How does a helical protein grip a surface made largely of loops and charged side chains? The site on our target, the tRNA threonylcarbamoyladenosine biosynthesis protein TsaE from Elusimicrobiota, mixes acidic residues with glycines and aromatic rings, and has lysines along one side. A binder must make up for the water it displaces from these groups.

Here is the target: MAKNKKLNTRVSNIFETSSAEQTRKIGGEFSKLLKKGDIIFLKGDLGSGKTTFTQGVVNAFGNKGFARSSSFMLVCEYSGANAADKLFHLDLYRLSQATVWDIGIEEYIYGDNISIIEWADRLVGVKPNWLVEMEYVGDNNRKITIECVK

And here is our starting minibinder, 75 residues long: SMTPEERALVEEILRKVKRAAYEAAKDLFMYQGMYAAGQGDPAEVLRKIATTKEILKVLRALIALLDDVLDANDQ

Predicted structure:
Amino acid sequence: MAKNKKLNTRVSNIFETSSAEQTRKIGGEFSKLLKKGDIIFLKGDLGSGKTTFTQGVVNAFGNKGFARSSSFMLVCEYSGANAADKLFHLDLYRLSQATVWDIGIEEYIYGDNISIIEWADRLVGVKPNWLVEMEYVGDNNRKITIECVK
Amino acid sequence: SMTPEERALVEEILRKVKRAAYEAAKDLFMYQGMYAAGQGDPAEVLRKIATTKEILKVLRALIALLDDVLDANDQ
């Protein structure tokens, strides 16, 4: 199912995957549609495959490393094949709607950078370009919904 | 309703406001770093932090308004 379905930017795209590799592949195909300045909201519960999906995006962006979960630093930076191209992965779990603006988050989301944001409900008043929702549906199965918002 | 020319103008303004927010956020990071490092006059650095935060509040409100204007005309 997931292997040959093309993303359609005019409607929601739903993919079902049965392995981490299939989930990573969908992330890689999604990465090809991203433009400078794109904001991606990434939603999903623990075990829904968000890290695997993000790894696929980052790998296709030109970085061969693994995507890292947020630690002390809530921001992970990745460089593409062109050194000027940056992708930021933000995990806002430890911030609130009141505190998220104290860290100058506009530097990561409003420049020419691509940003993938988890826990984006902290960003009241920010409209993404893409919504990605990950769902655990049992065993190795995941459901990935990708919507172009603007 | 909005003409294509008017829409293009609003979109250009939105891009400029987003760029301004990006640049102000870089300034905020710089001033916060200066305060943490004890560089400069602490009172002046704190005033710059506060002023930059107020500028960012205005820019965020303007971005949201412009986004709403564009959405209302996306029939």

Every structure and every effect on binding here is computed rather than measured.

The binder faces the target with two helices. Each step edits the baseline, meaning the best design so far. Residues numbered above 100 always belong to the target.

## Step 1: Along helix 2

Given R60H/A64S/D68N, the model expects greatly diminished binding. In the baseline, binder Arg60 lies against target Trp101 and pairs with Glu106, Ala64 grazes Gly125, and Asp68 pairs with Lys127. The variant cannot be placed reliably. Removing two salt bridges could explain that, but we cannot single out one edit.

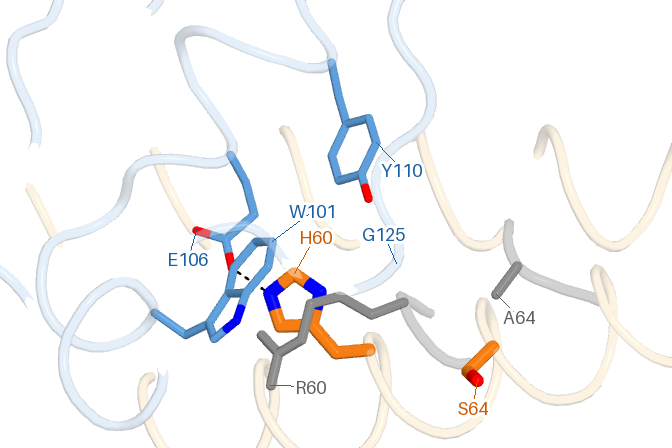
R60H and A64S near target Trp101, Glu106, Tyr110 and Gly125, with old side chains gray, new ones orange and target residues blue. Each close-up shows one of several predicted models, with close polar atoms joined by dashes; some don't hold up in repeat predictions, and the text doesn't count them.

## Step 2: Lys18

K18T is predicted to be very unfavorable for binding. Lys18, on helix 1, rests against target Tyr110, despite the like charge of nearby Lys150. With threonine, no dependable pose emerges. Perhaps a short, branched side chain cannot reach the ring, or suits the helix poorly.

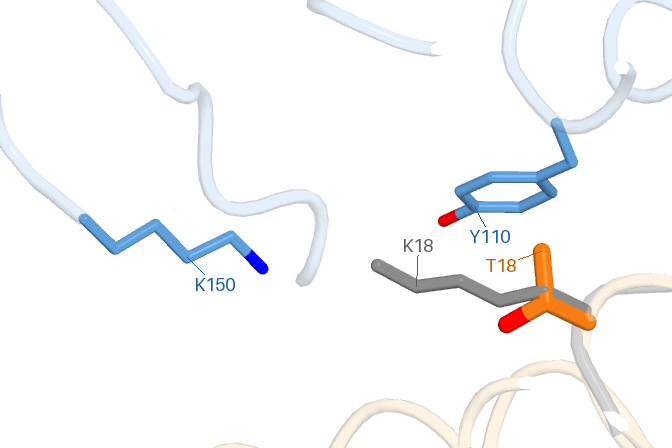
K18T laid onto the baseline pose, beside target Tyr110 and Lys150.

## Step 3: Glutamine at 60

The R60Q variant's modelled binding falls far short of the baseline's, and its placement is uncertain. Glutamine is shorter than arginine and neutral, so it cannot form the salt bridge to target Glu106 and probably covers less of Trp101.

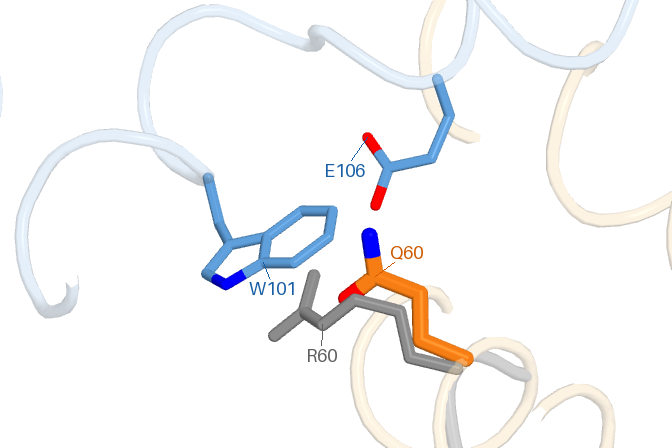
R60Q laid onto the baseline pose, with target Trp101 and Glu106.

## Step 4: Lys53

The K53H variant keeps its predicted affinity. On helix 2, a salt bridge to target Asp102 gives way to simple contact between histidine and that aspartate. This charge pair appears replaceable, but with no gain we keep lysine.

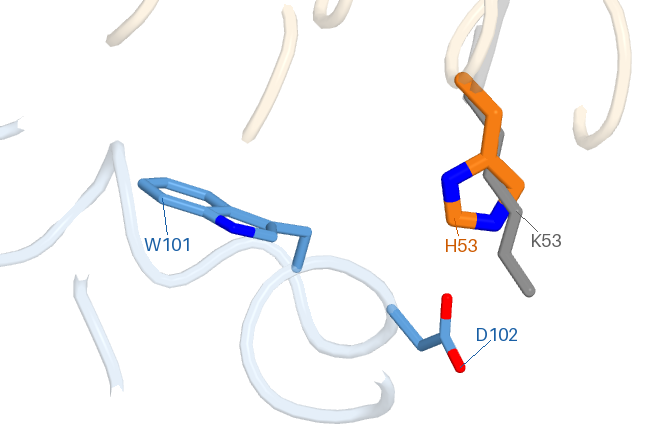
K53H beside target Trp101 and Asp102.

## Step 5: Leu28

With L28V, computed engagement of the target persists essentially unchanged. Leucine on helix 1 only brushes target Trp101, Asp102 and Gly104. Valine makes no lasting contact, and binder Ala25 stops pressing on Gly104. These touches seem to matter little here, and the baseline stays.

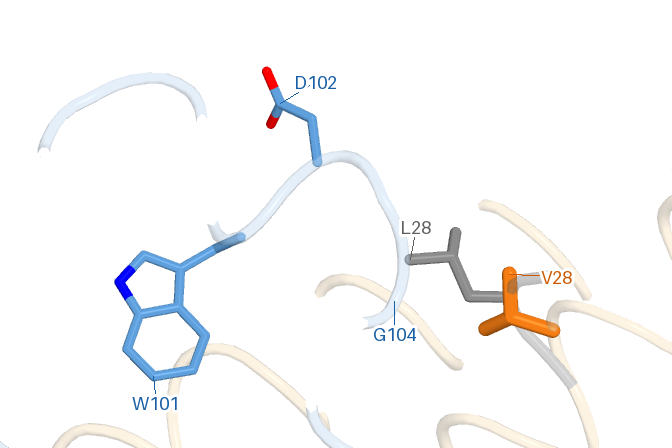
L28V near target Trp101, Asp102 and Gly104.

## Step 6: Valine at 60

For R60V against this target, the prediction is strongly unfavorable. Valine has no charge for target Glu106 and little reach toward Trp101, and the model finds no convincing arrangement. A small hydrophobic group apparently cannot stand in for arginine.

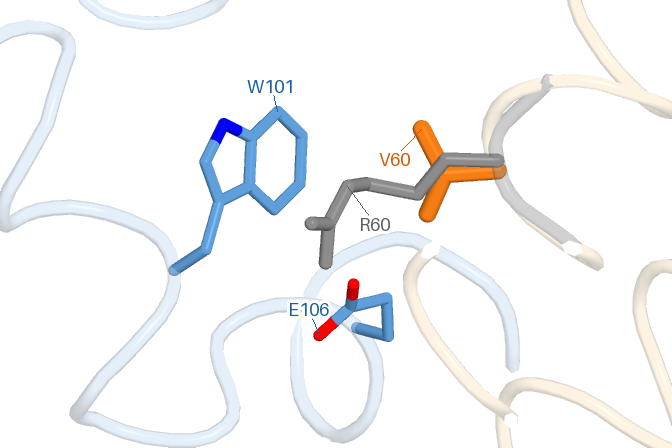
R60V laid onto the baseline pose, with target Trp101 and Glu106.

## Step 7: Ala25

Given A25G, the model expects greatly improved binding. Alanine's methyl group sits against target Gly104, Glu106 and Glu107, which glycine only skims. Meanwhile, binder Leu28 settles onto Gly104 and Lys53 onto Asp102. Glycine usually costs helix stability, but removing the methyl may let helix 1 seat more closely. This becomes our baseline.

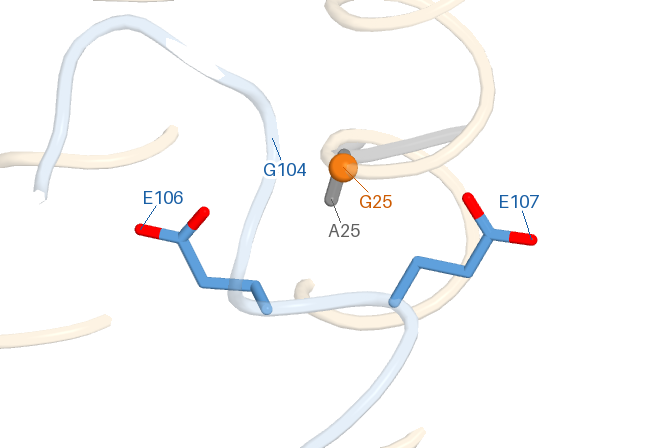
A25G facing target Gly104, Glu106 and Glu107.

## Step 8: Gln32 and the C-terminal end

Q32I/D71Y/D74Y is predicted to be neutral for binding. Binder position 32 trades a hydrogen bond to the backbone of target Asp102 for packing against Ile103. Position 71 trades a salt bridge with Lys127 for contact with Lys150, and loop position 74 has no steady partner either way. New packing may offset the lost polar contacts. We keep none of these edits.

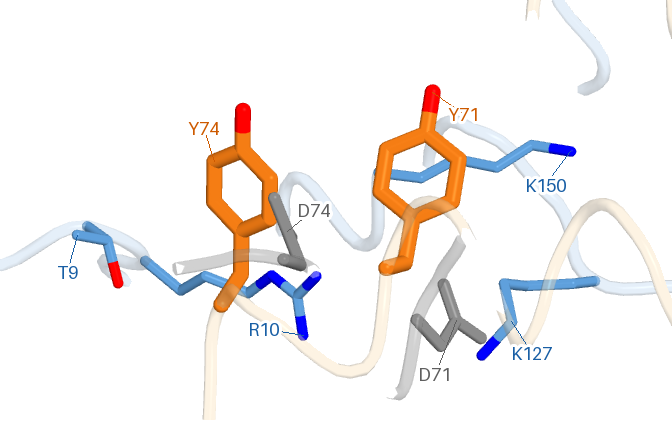
D71Y and D74Y with target Thr9, Arg10, Lys127 and Lys150.

## Step 9: Asp67

The D67E variant's modelled binding parallels the baseline's. On helix 2, the longer acid gives up the salt bridge to target Lys150 and merely grazes it and Lys127. Binder Ala21 now meets Tyr110, and Leu28 meets Ile103, possibly compensating. The baseline stands.

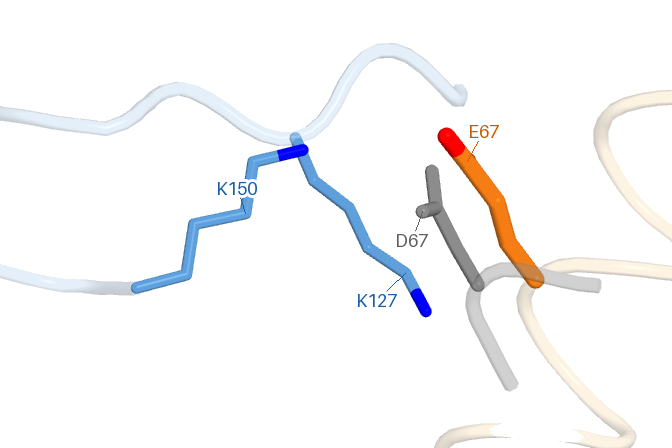
D67E near target Lys127 and Lys150.

## Step 10: Phe29

The F29I variant loses predicted affinity. Phenylalanine on helix 1 lightly touches target Ile103, Gly104, Glu107 and Tyr108, whereas isoleucine packs against the last three. The contacts do not explain the loss, and we set this variant aside.

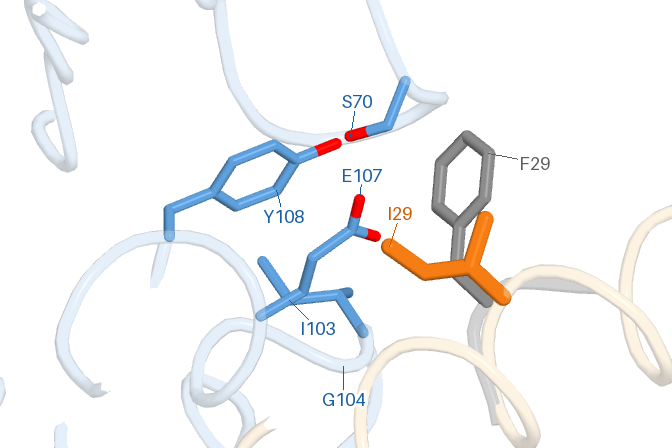
F29I with target Ile103, Gly104, Glu107 and Tyr108.

## Step 11: Across both helices

With Y22K/F29I/D67E, computed engagement intensifies. Binder Tyr22 lies against target Glu107 and Gly111. Its replacement, lysine, runs along Glu107 and Tyr110 and hydrogen-bonds to both their backbones and to Asn113. Ile29 packs as in the previous step, while Glu67 contacts Lys127 and pairs with Lys150.

Neither F29I nor D67E helps alone, which hints that lysine's amino group suits this cluster of hydrogen-bond acceptors. But Y22K is untested by itself, and the edits may cooperate. All three enter the baseline.

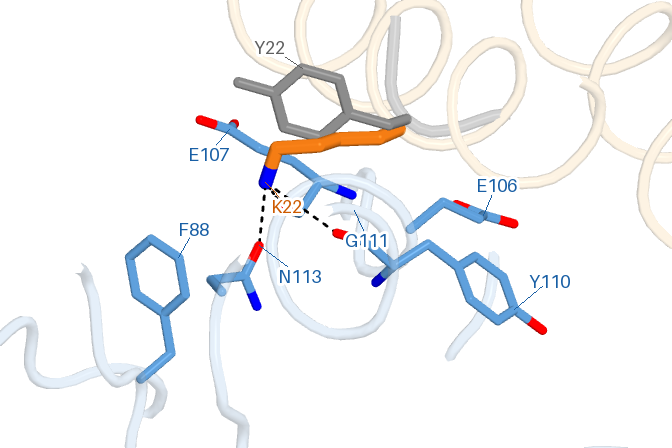
Y22K among target Glu107, Tyr110, Gly111 and Asn113.

## Step 12: Glycine at 32

For Q32G, the prediction is strongly unfavorable. The hydrogen bond to the backbone of target Asp102 disappears with nothing in its place, and binder Glu67 loses its bridge to Lys150. Since isoleucine is tolerated in step 8's combination, this position may need a side chain that reaches the target or supports the helix, more than that particular bond.

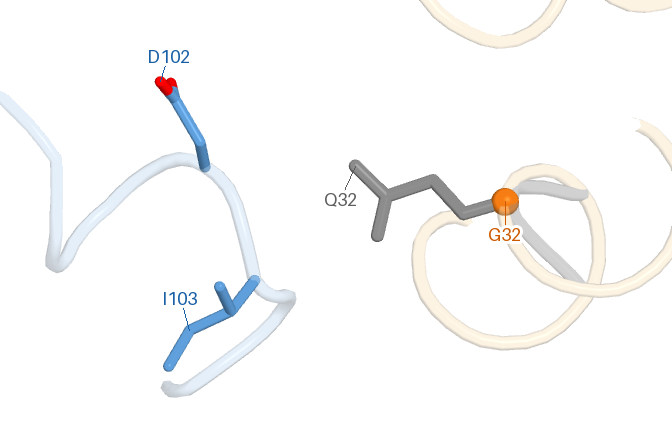
Q32G beside target Asp102 and Ile103.

## Step 13: Glu67

Given E67Q, the model expects essentially unaltered binding. Glutamine drops the bridge to target Lys150 and only brushes Gly125 and Lys127, and binder Asp68 loses its bridge too. In exchange, Lys22 gains contact with Gly111, and Lys18 no longer sits near Lys150's like charge. These salt bridges look dispensable, though we retain glutamate.

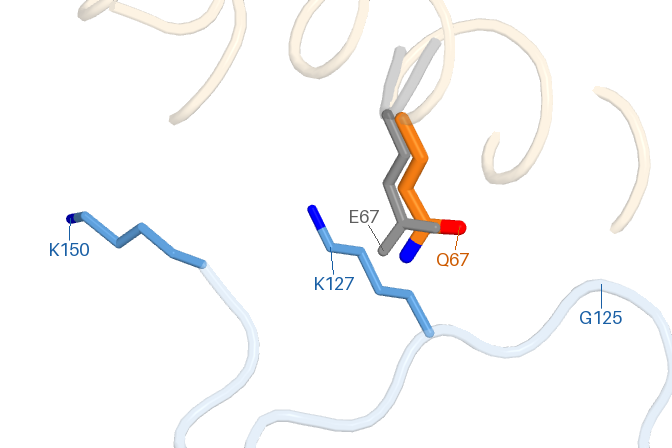
E67Q near target Gly125, Lys127 and Lys150.

## Step 14: Asparagine at 25

G25N is predicted to be very unfavorable for binding, and leaves no trustworthy pose. Binder Gly25 sits just off target Gly104, Glu106 and Glu107. Asparagine probably crowds that stretch, which fits the earlier preference for glycine over alanine.

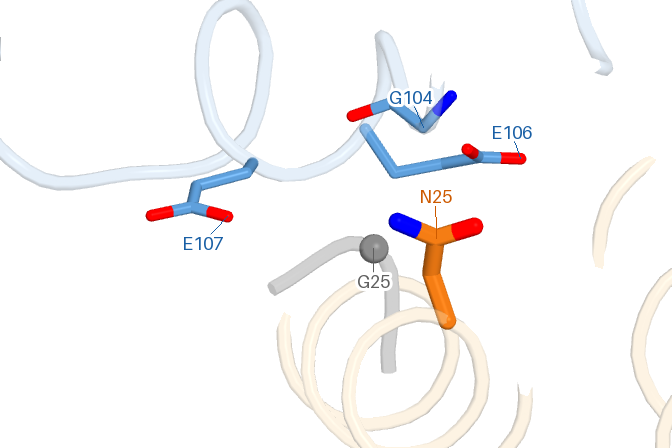
G25N facing target Gly104, Glu106 and Glu107.

## Step 15: Ala24

The A24G variant's modelled binding outperforms the baseline's. Neither residue at this helix 1 position steadily touches the target. Elsewhere, target Lys150 loses both its unfavorable neighbor, binder Lys18, and its salt bridge with Glu67. The helix may adjust subtly, but the contacts offer no clear explanation. We carry A24G forward.

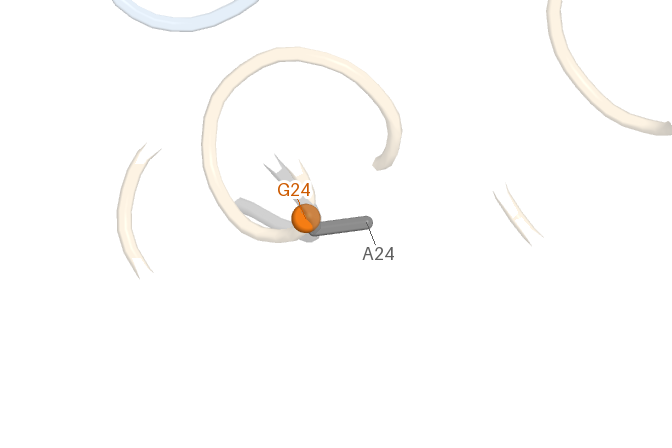
A24G, with no target residue close enough to draw.

## Step 16: Positions 18, 25 and 67

The K18Q/G25A/E67Q variant loses predicted affinity. Gln18 preserves the contact with target Tyr110, Gln67 loosens on Lys127, and Ala25 again presses against Gly104, Glu106 and Glu107. Binder Leu28 comes off Gly104, Leu56 comes off Glu106, and Asp68 loses its salt bridge. The methyl may be propping the surfaces apart, although this step does not isolate it. Our baseline holds.

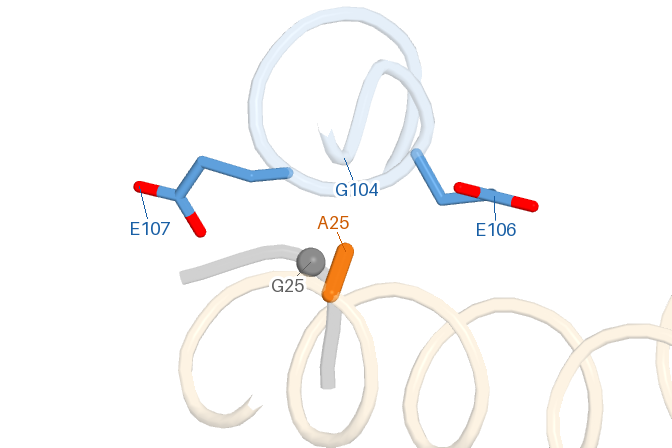
G25A with target Gly104, Glu106 and Glu107.

## Step 17: Lys26

With K26S, computed engagement stays about the same. Lysine on helix 1 leans against target Glu107, and serine hydrogen-bonds to it instead. The two interactions seem comparable, and lysine remains.

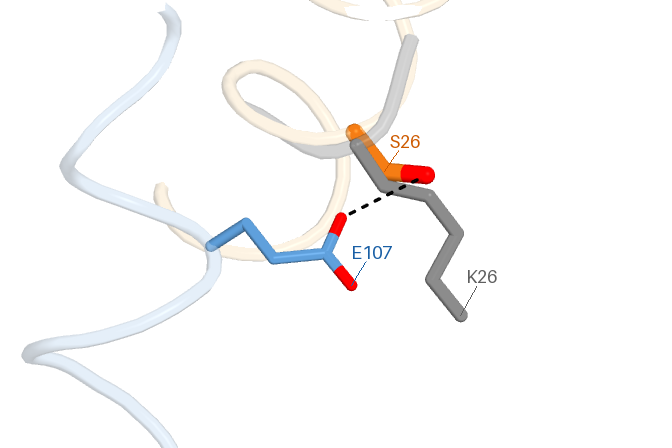
K26S beside target Glu107.

## Step 18: Lysine at 60

For R60K, the prediction is strongly unfavorable. Lysine retains the positive charge and the contact with target Trp101, yet misses the salt bridge to Glu106. Arginine's longer reach and flat guanidinium group probably let it serve both partners at once, so it stays.

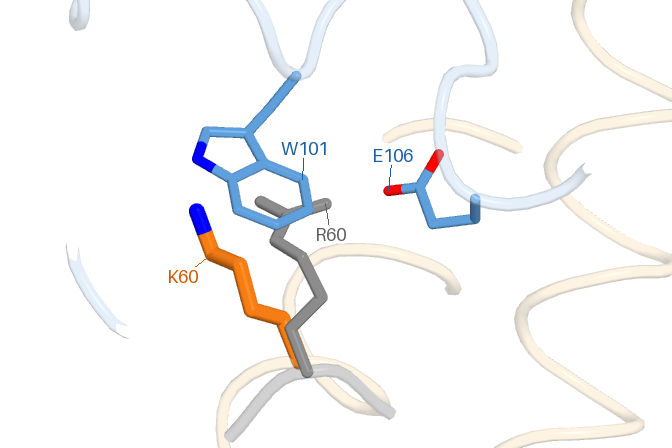
R60K with target Trp101 and Glu106.

## What the target wants

The best design, from step 15, carries Y22K/A24G/A25G/F29I/D67E. It has a confidently modelled interface and is predicted to bind far better than the start.

Here is its sequence: SMTPEERALVEEILRKVKRAAKEGGKDLIMYQGMYAAGQGDPAEVLRKIATTKEILKVLRALIALLEDVLDANDQ

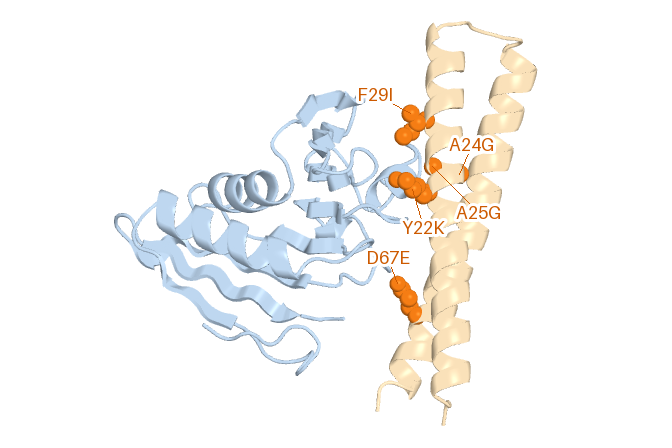
The whole final complex, with the target pale blue, the binder pale orange and side chains that differ from the start as orange spheres.

On helix 2, the predictions favor arginine at binder position 60, spanning target Trp101 and Glu106. On helix 1, they favor glycine at 25, where room appears scarce, and at 24, for less clear reasons. They also favor a long side chain at 18 against Tyr110, and one at 32 that reaches Asp102 or Ile103. Lysine at 22, donating hydrogen bonds to the target's backbone and Asn113, is favored in company with Ile29 and Glu67.

The predictions are more forgiving at binder positions 26, 28, 53 and 67, even when a salt bridge is lost. They argue against replacing Arg60, even with lysine, and against bulk at 25, threonine at 18, glycine at 32, or isoleucine at 29 on its own.